# Designing a minibinder against CcmA

The target is the cell shape determination protein CcmA from Micrococcales.

Target sequence: MDTAAPSTISDQTILTGETSGTVTVLDGGTLVIDGSHDGTVVLEGGGALFVRGVLNGALEVGSLSTATISGDVSGKIDIRIAGTIVVEGEGRVAGPVANYGSFTNRGLRSGPVVGREPDDQDGAVNAEPVHPGIYNYTLPPRG

Starting binder sequence: MRVRLVIYRKEDFDRPVFEKVFDAKSDEEALRKVIKEKEEFVKKNGKGEPEELFVMYDYRVRR

The two are predicted to dock like this:
């Protein structure tokens, strides 16, 4: 059974288990996803996100906000001016990206990009589309 | 496999212009069906305005 996550976060909140719903992280707030979350996460100016588990849904990284991905994100990603996403070496992101901030990839990304190109570090993967203009963004099971 | 197909316009990732769910027996069959659906969508809807479309699909995981 999915537990509804708080709709707004202005302090430190850790989600474990299976959760759902739209979560907005305000300035000064920190959201940590250790379990599996089904829903949209919005980081507003200064908010922070750590995905160690699974986020199935959209991610908006607002100005001066930071998302750090060590687990999986499946969904569209919108990075606003001065927003930052870092995909760590075990992190995987799959979905379309609008990047108008900073996107550093040390792990795996898959999906079309508009805006600024992500910075794929040594050893990182940018998965090719399976056909011109067509992406399969299913993340394989970890193992 | 249950395949979810989504088509977006390049400039508006918040609003998909097409969604469809269908079954496929293999990765190859899934891709063939996605290509067919893209071609049919463009044929029906591709006149009038210049738009770039992004076509994405995944296999629904029920876990």
């Amino acid at each position: 059974m999915d537990t509804a996550a708080p709709s707004t976060i202005s302090d430190q909140t850790i989600l474990t288990g299976e959760t759902s719903g739209t979560v907005t992280v305000l300035d000064g707030g920190t959201l940590v996803i250790d379990g599996s979350h089904d829903g949209t996460v919005v980081l507003e100016g200064g908010g922070a996100l750590f995905v160690r588990g699974v986020l199935n849904g959209a991610l908006e990284v607002g100005s001066l906000s930071t998302a750090t991905i060590s687990g999986d994100v499946s969904g569209k990603i919108d990075i606003r001016i001065a927003g930052t996403i870092v995909v760590e070496g075990e992190g995987r992101v799959a979905g379309p990206v609008a990047n108008y901030g900073s996107f550093t990839n040390r792990g795996l990304r898959s999906g079309p990009v508009v805006g600024r190109e992500p910075d794929d570090q040594d050893g990182a993967v940018n998965a090719e589309p399976v056909h011109p203009g067509i992406y399969n963004y299913t993340l394989p099971p970890r193992g | 496999m249950r395949v979810r197909l989504v088509i977006y316009r390049k400039e508006d990732f918040d609003r998909p212009v097409f969604e469809k769910v269908f079954d496929a027996k293999s990765d190859e069959e899934a891709l063939r069906k996605v290509i067919k659906e893209k071609e049919e969508f463009v044929k029906k809807n591709g006149k009038g305005e210049p738009e770039e479309l992004f076509v994405m699909y995944d296999y629904r995981v029920r876990r």

All structures and outcomes here are model predictions, not experimental results.

## The binder's loop and pairing strand

Round 1. The predicted verdict on the binder changes F13→Y/F54→M/Y57→H is reduced binding relative to the starting design. Originally, F13 and F54 both lean on target V114, while Y57 covers target V130 and I134 through N136. The variant cannot be placed reliably, so its own contacts are unknown.

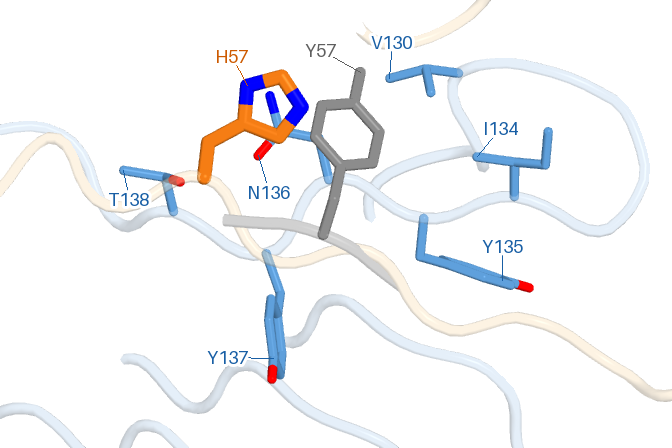
Y57→H, overlaid on the earlier pose, with the old side chain gray, the new one orange, and target residues including V130, I134 and N136 blue. These views use one predicted model apiece and draw its polar contacts as dashes; the text follows the consensus of the predictions, so the two can differ.

Round 2. Computed affinity following D14→E/K38→A turns out lower. D14 forms a salt bridge with target K76, and K38 rests on target I134. No dependable pose emerges, but a longer acid may fit less well, and alanine offers less packing surface.

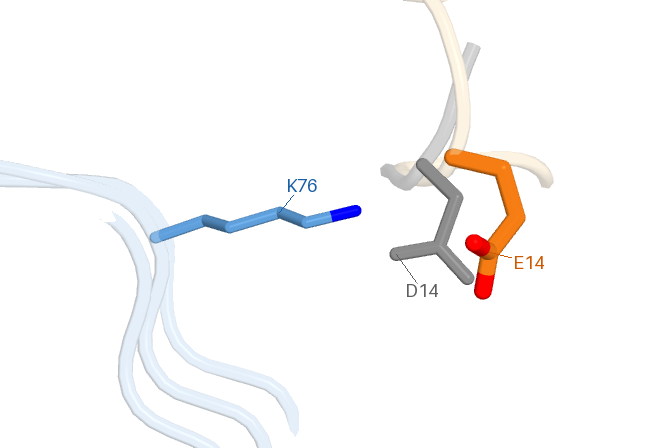
D14→E beside target K76.

Round 3. When introduced into the starting binder, F13→A/I35→Y is predicted to impair binding severely. Alanine removes a ring lying against target P96, V97 and V114, while tyrosine adds bulk by target H131. With the variant's placement uncertain, either could be responsible.

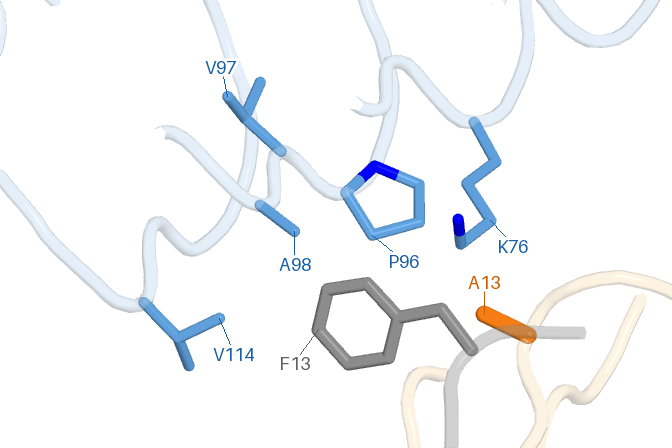
F13→A near target P96, V97 and V114.

Round 4. In this model, K10→A/Y57→F appears to leave the binder worse at binding the target. The changes trim the side chain touching target V114 and remove the hydroxyl from the ring beside target N136. No trustworthy structure shows which matters.

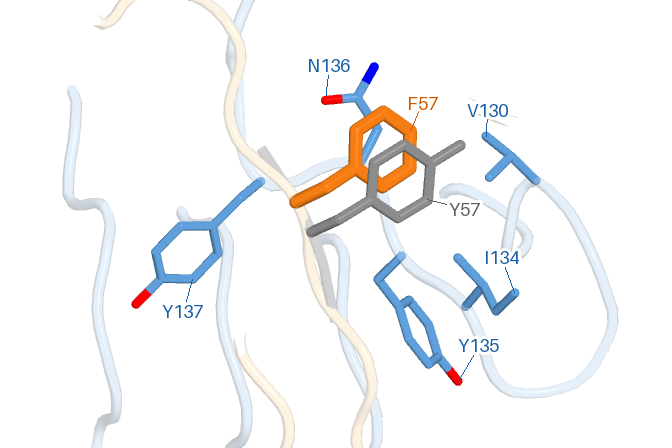
Y57→F with target V130, I134 and N136.

Round 5. The computed verdict on F13→D/V55→D/Y59→T is greatly reduced binding. Acids replace greasy side chains facing target P96 and I134, where burying charge is probably costly, and the ring against target T138 disappears. The resulting complex is unresolved.

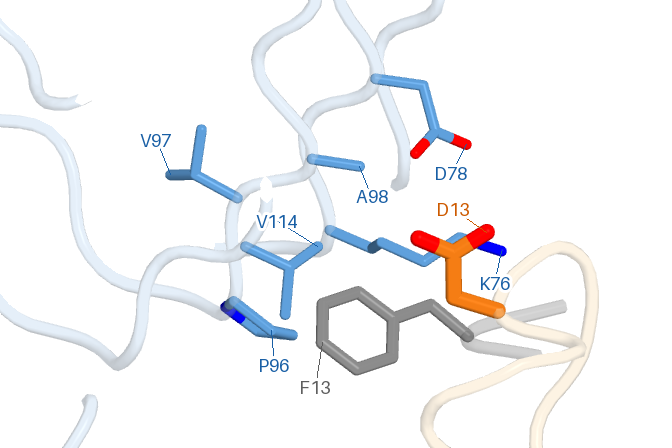
F13→D among target K76, D78, P96 and V114.

Round 6. Predicted affinity following L31→F/Y57→S turns out far lower. L31 only grazes target V130, H131 and I134, whereas Y57 lies along the target's strand. Serine is unlikely to replace that packing, though no reliable pose confirms this.

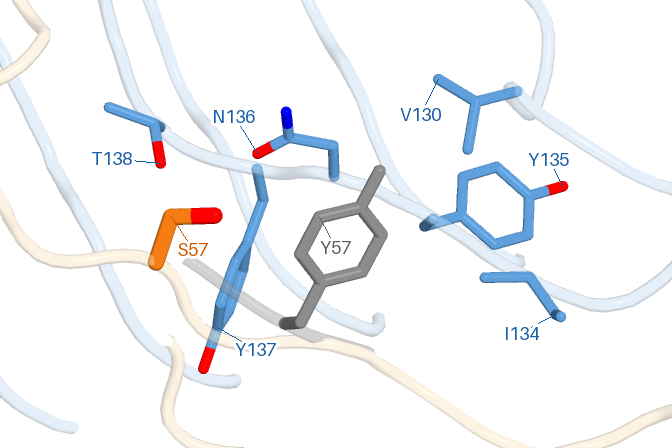
Y57→S overlaid on the earlier pose, with target V130 and I134 through T138.

## Around target P96 and Y137

Round 7. When introduced into this binder, V6→E/F13→L/R60→T improves predicted binding. E6 hydrogen-bonds to target Y137, where valine makes no lasting contact. L13 still covers target P96 and V114 but gives up target V97 and a backbone hydrogen bond to target K76. Position 60 stays off the interface.

Elsewhere, Y57 gains a hydrogen bond to target N136, and Y59 loses one to target T138. A carboxylate suits a tyrosine hydroxyl, so E6 plausibly contributes, although it is not tested alone. All three changes enter the best design so far.

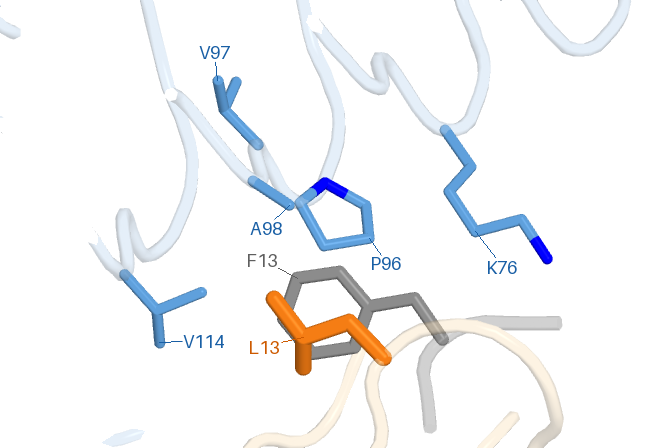
F13→L near target K76, P96 and V114.

Round 8. In this model, E6→L/L31→I appears to leave the binder much worse at binding than the best design so far. Leucine cannot reproduce E6's hydrogen bond to target Y137, and isoleucine may sit less comfortably in the binder's helix. Both are inferences, since the docking is uncertain.

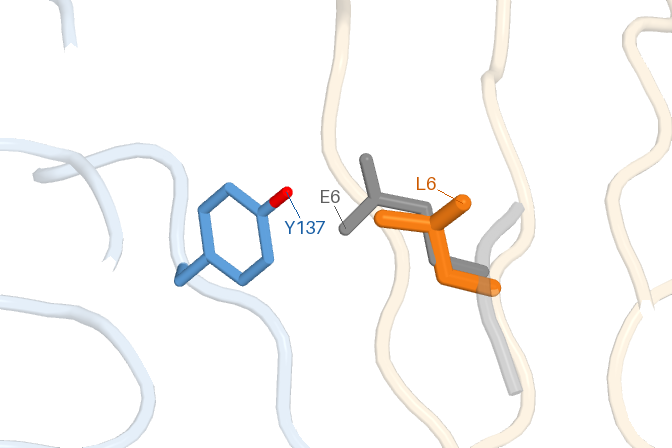
E6→L beside target Y137.

Round 9. The modelled verdict on R15→Q/D58→W is sharply reduced binding. R15 only brushes target K76, while D58 sits against target Y137. A bulky indole may not fit there, but the variant has no convincing placement to inspect.

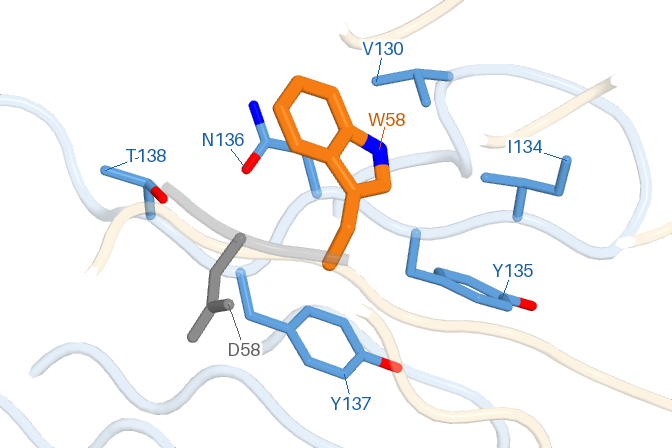
D58→W with target N136, Y137 and T138.

Round 10. Expected affinity following V17→P/M56→F turns out higher. F56 keeps methionine's contacts with target G95, P96, Y135 and Y137 and also reaches target G111 and P112. A flat ring plausibly suits this surface of glycines, prolines and tyrosines. Position 17 remains outside the interface, though proline could stiffen its loop. Both changes are carried forward.

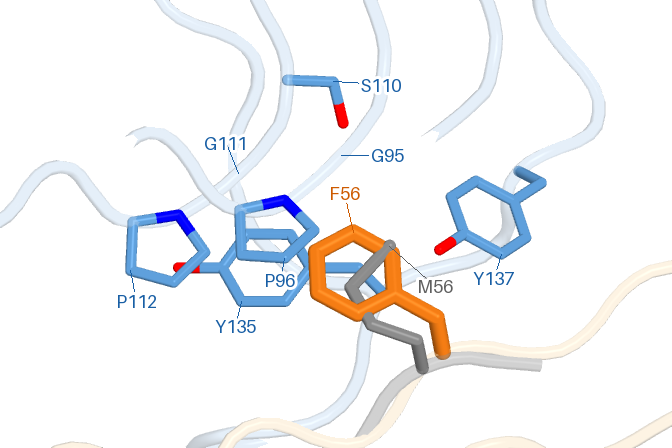
M56→F among target G95, P96, G111, P112, Y135 and Y137.

Round 11. When introduced into this binder, D14→T/I35→V/F56→E is predicted to impair binding greatly. Of the ring's partners, E56 keeps only target Y137, suggesting that an acid suits this patch poorly. V35 no longer reaches target I134, T14 merely skims target K76, and E6 loses its hydrogen bond to target Y137.

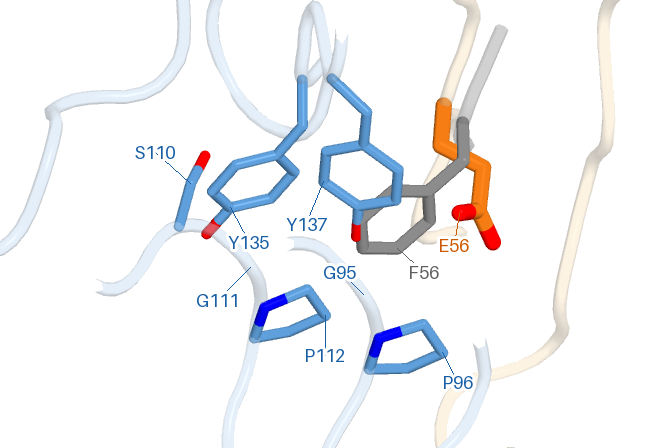
F56→E with target P96, P112, Y135 and Y137.

## The binder's sheet and helix

Round 12. In this model, Y8→W/L31→F appears to leave the binder far worse at binding. W8 touches target K76 and P96, just as tyrosine does. F31 now presses on target H131 and I134, while K38 leaves target I134 and Y57 leaves target V130. The added helix bulk may displace its neighbours.

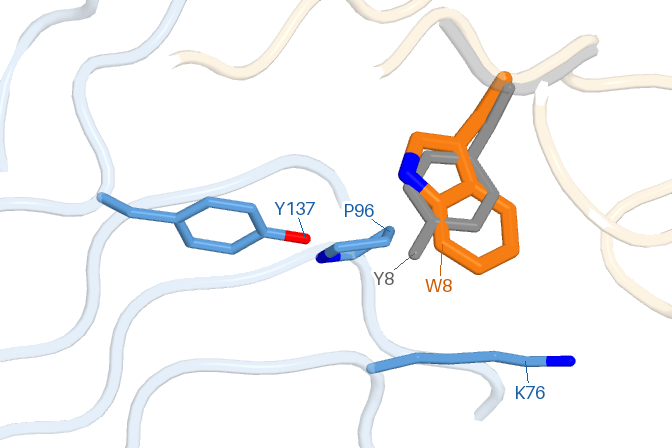
Y8→W near target K76, P96 and Y137.

Round 13. The predicted verdict on K10→A/D58→L is much weaker binding. A10 loses lysine's contact with target V114. L58 still meets target Y137, but E6 no longer packs against that ring, and F56 slips off target G111. Either change could be loosening the fit.

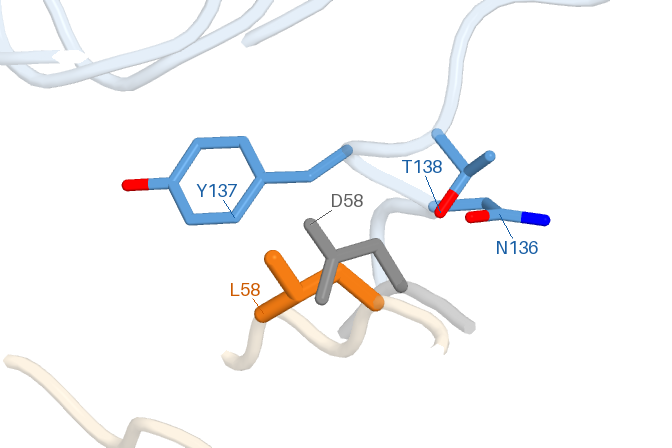
D58→L beside target N136, Y137 and T138.

Round 14. Computed affinity following Y8→E/Y57→V turns out far lower. E8 trades packing against target K76 and P96 for a salt bridge to that lysine. V57 retains the backbone hydrogen bonds to target Y135 and Y137 but none of the ring's packing. These polar links apparently cannot compensate for the lost aromatic surfaces.

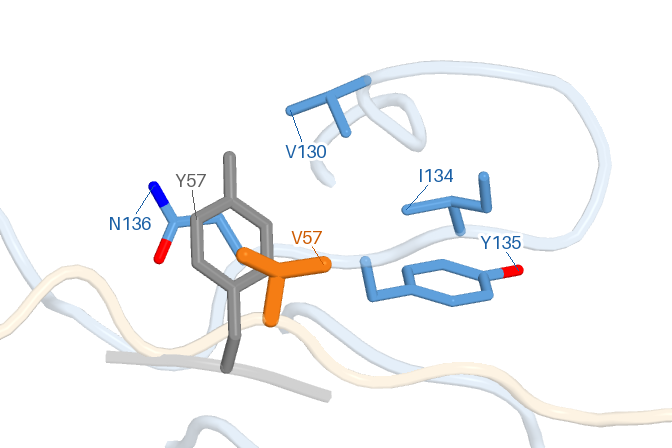
Y57→V with target V130, I134, Y135 and N136.

Round 15. When introduced into this binder, Y8→W/E37→F improves modelled binding. W8 again keeps target K76 and P96, and position 37 makes no stable target contact before or after. L13 reaches target A98, D14 regains its salt bridge to target K76, and F54 shifts from target V114 to P96.

Round 12 differs only in the change accompanying W8, so F31 may harm, F37 may help indirectly, or both. W8 and F37 join the best design so far.

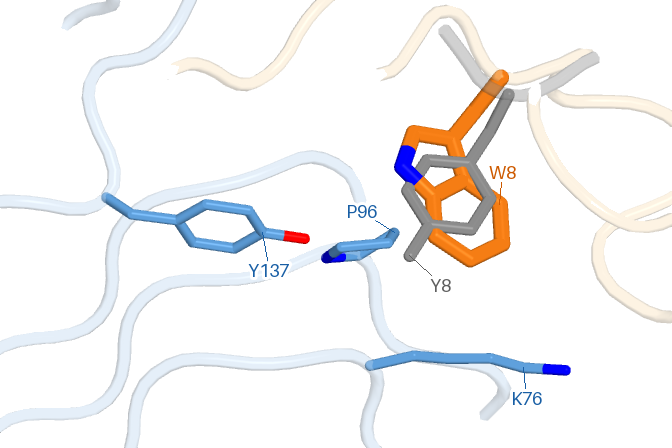
Y8→W beside target K76, P96 and Y137.

## Along the target's I134 to T138 segment

Round 16. In this model, D27→E/D58→L appears to leave the binder much worse at binding. Position 27 stays clear of the target. Whereas D58 rests against target Y137, L58 touches target N136 and forms the backbone bonds to target Y135 and Y137 previously made by Y57, suggesting a slipped strand register. K10 and L13 both lose target V114.

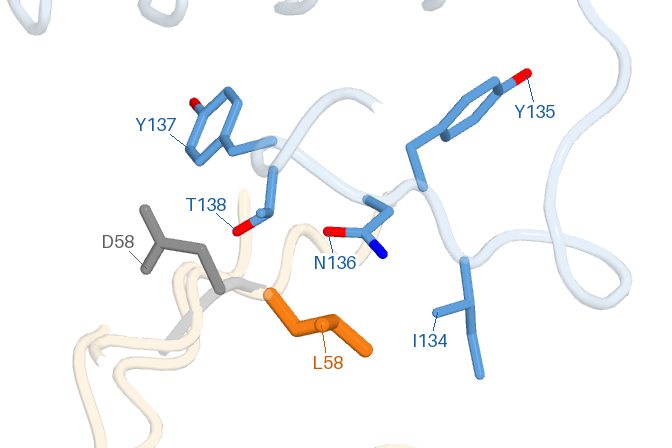
D58→L along target I134 through T138.

Round 17. The computed verdict on L31→F/D58→L is greatly reduced binding. The changes enlarge a side chain skirting target H131 and remove the acid beside target Y137. Each also occurs in earlier setbacks, but here no credible pose supplies an explanation.

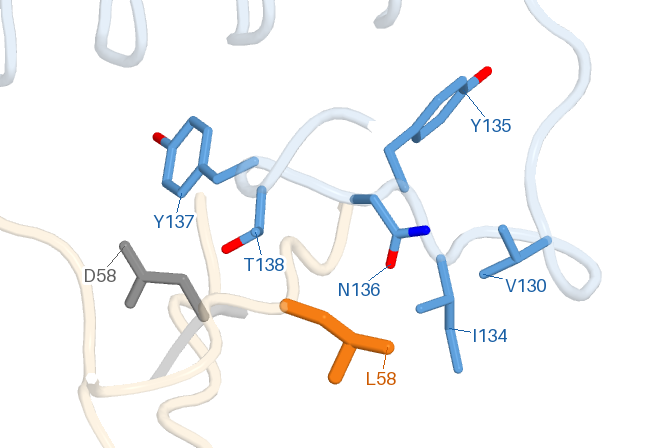
D58→L with target V130 and I134 through T138.

Round 18. Predicted affinity following L31→F/Y57→F turns out far lower. F57 preserves tyrosine's backbone bonds and packing and adds target V130, while F31 settles against target V130 and H131. The contacts do not explain the loss.

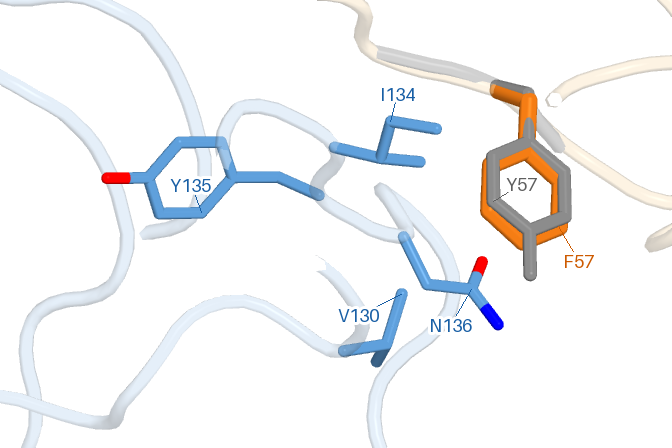
Y57→F beside target V130, I134, Y135 and N136.

Round 19. When introduced into this binder, E11→D/D58→L is expected to impair binding severely. Position 11 remains off the interface. L58 again pairs its backbone with target Y135 and Y137, and the binder shifts, with L13 losing target V114 and F54 losing target P96. This too suggests a change of register.

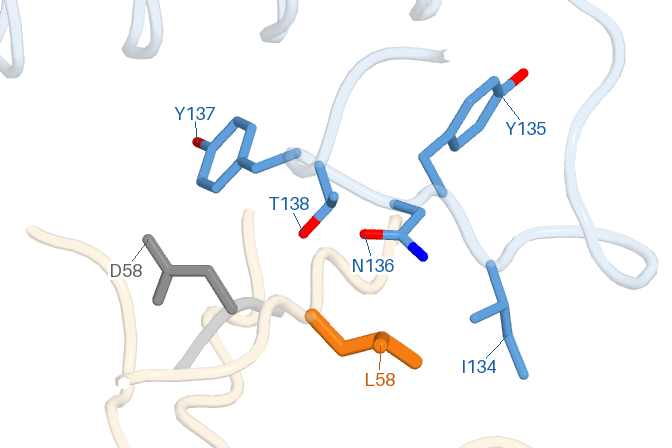
D58→L near target Y135, N136 and Y137.

## The whole interface

The best design overall comes from round 15 and carries V6→E/Y8→W/F13→L/V17→P/E37→F/M56→F/R60→T. Its predicted binding is far better than the starting design's.

Final binder sequence: MRVRLEIWRKEDLDRPPFEKVFDAKSDEEALRKVIKFKEEFVKKNGKGEPEELFVFYDYTVRR

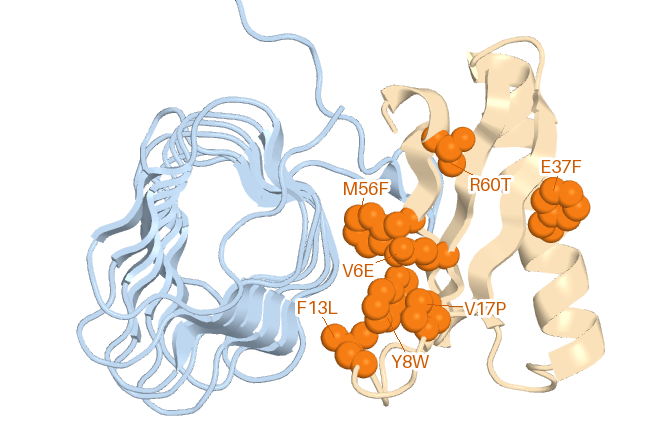
The final complex, with the target pale blue, the binder pale orange, and side chains that differ from the start as orange spheres.

The predictions favor a binder strand whose V55 and Y57 backbones pair with target G133, Y135 and Y137, supported by aromatic side chains. F54 and F56 cover target P96 and P112, and Y57 lies over target I134 through N136. Beside them, the favored design offers target Y137 a hydrogen-bonding glutamate at 6 and target K76 and P96 an aromatic ring at 8.

In the binder's loop, the predictions favor K10 against target V114, a hydrophobic residue such as leucine at 13, and D14 opposite target K76. On its helix, V34, I35 and K38 supply aliphatic packing around target I134.

They disfavor acids at binder positions 8, 13, 55 and 56, alanine at 10 or 13, phenylalanine at 31, leucine or tryptophan at 58, and every tested replacement of Y57. Because each round combines changes, these preferences are inferred from patterns, with the most repeated support for keeping L31, Y57 and D58.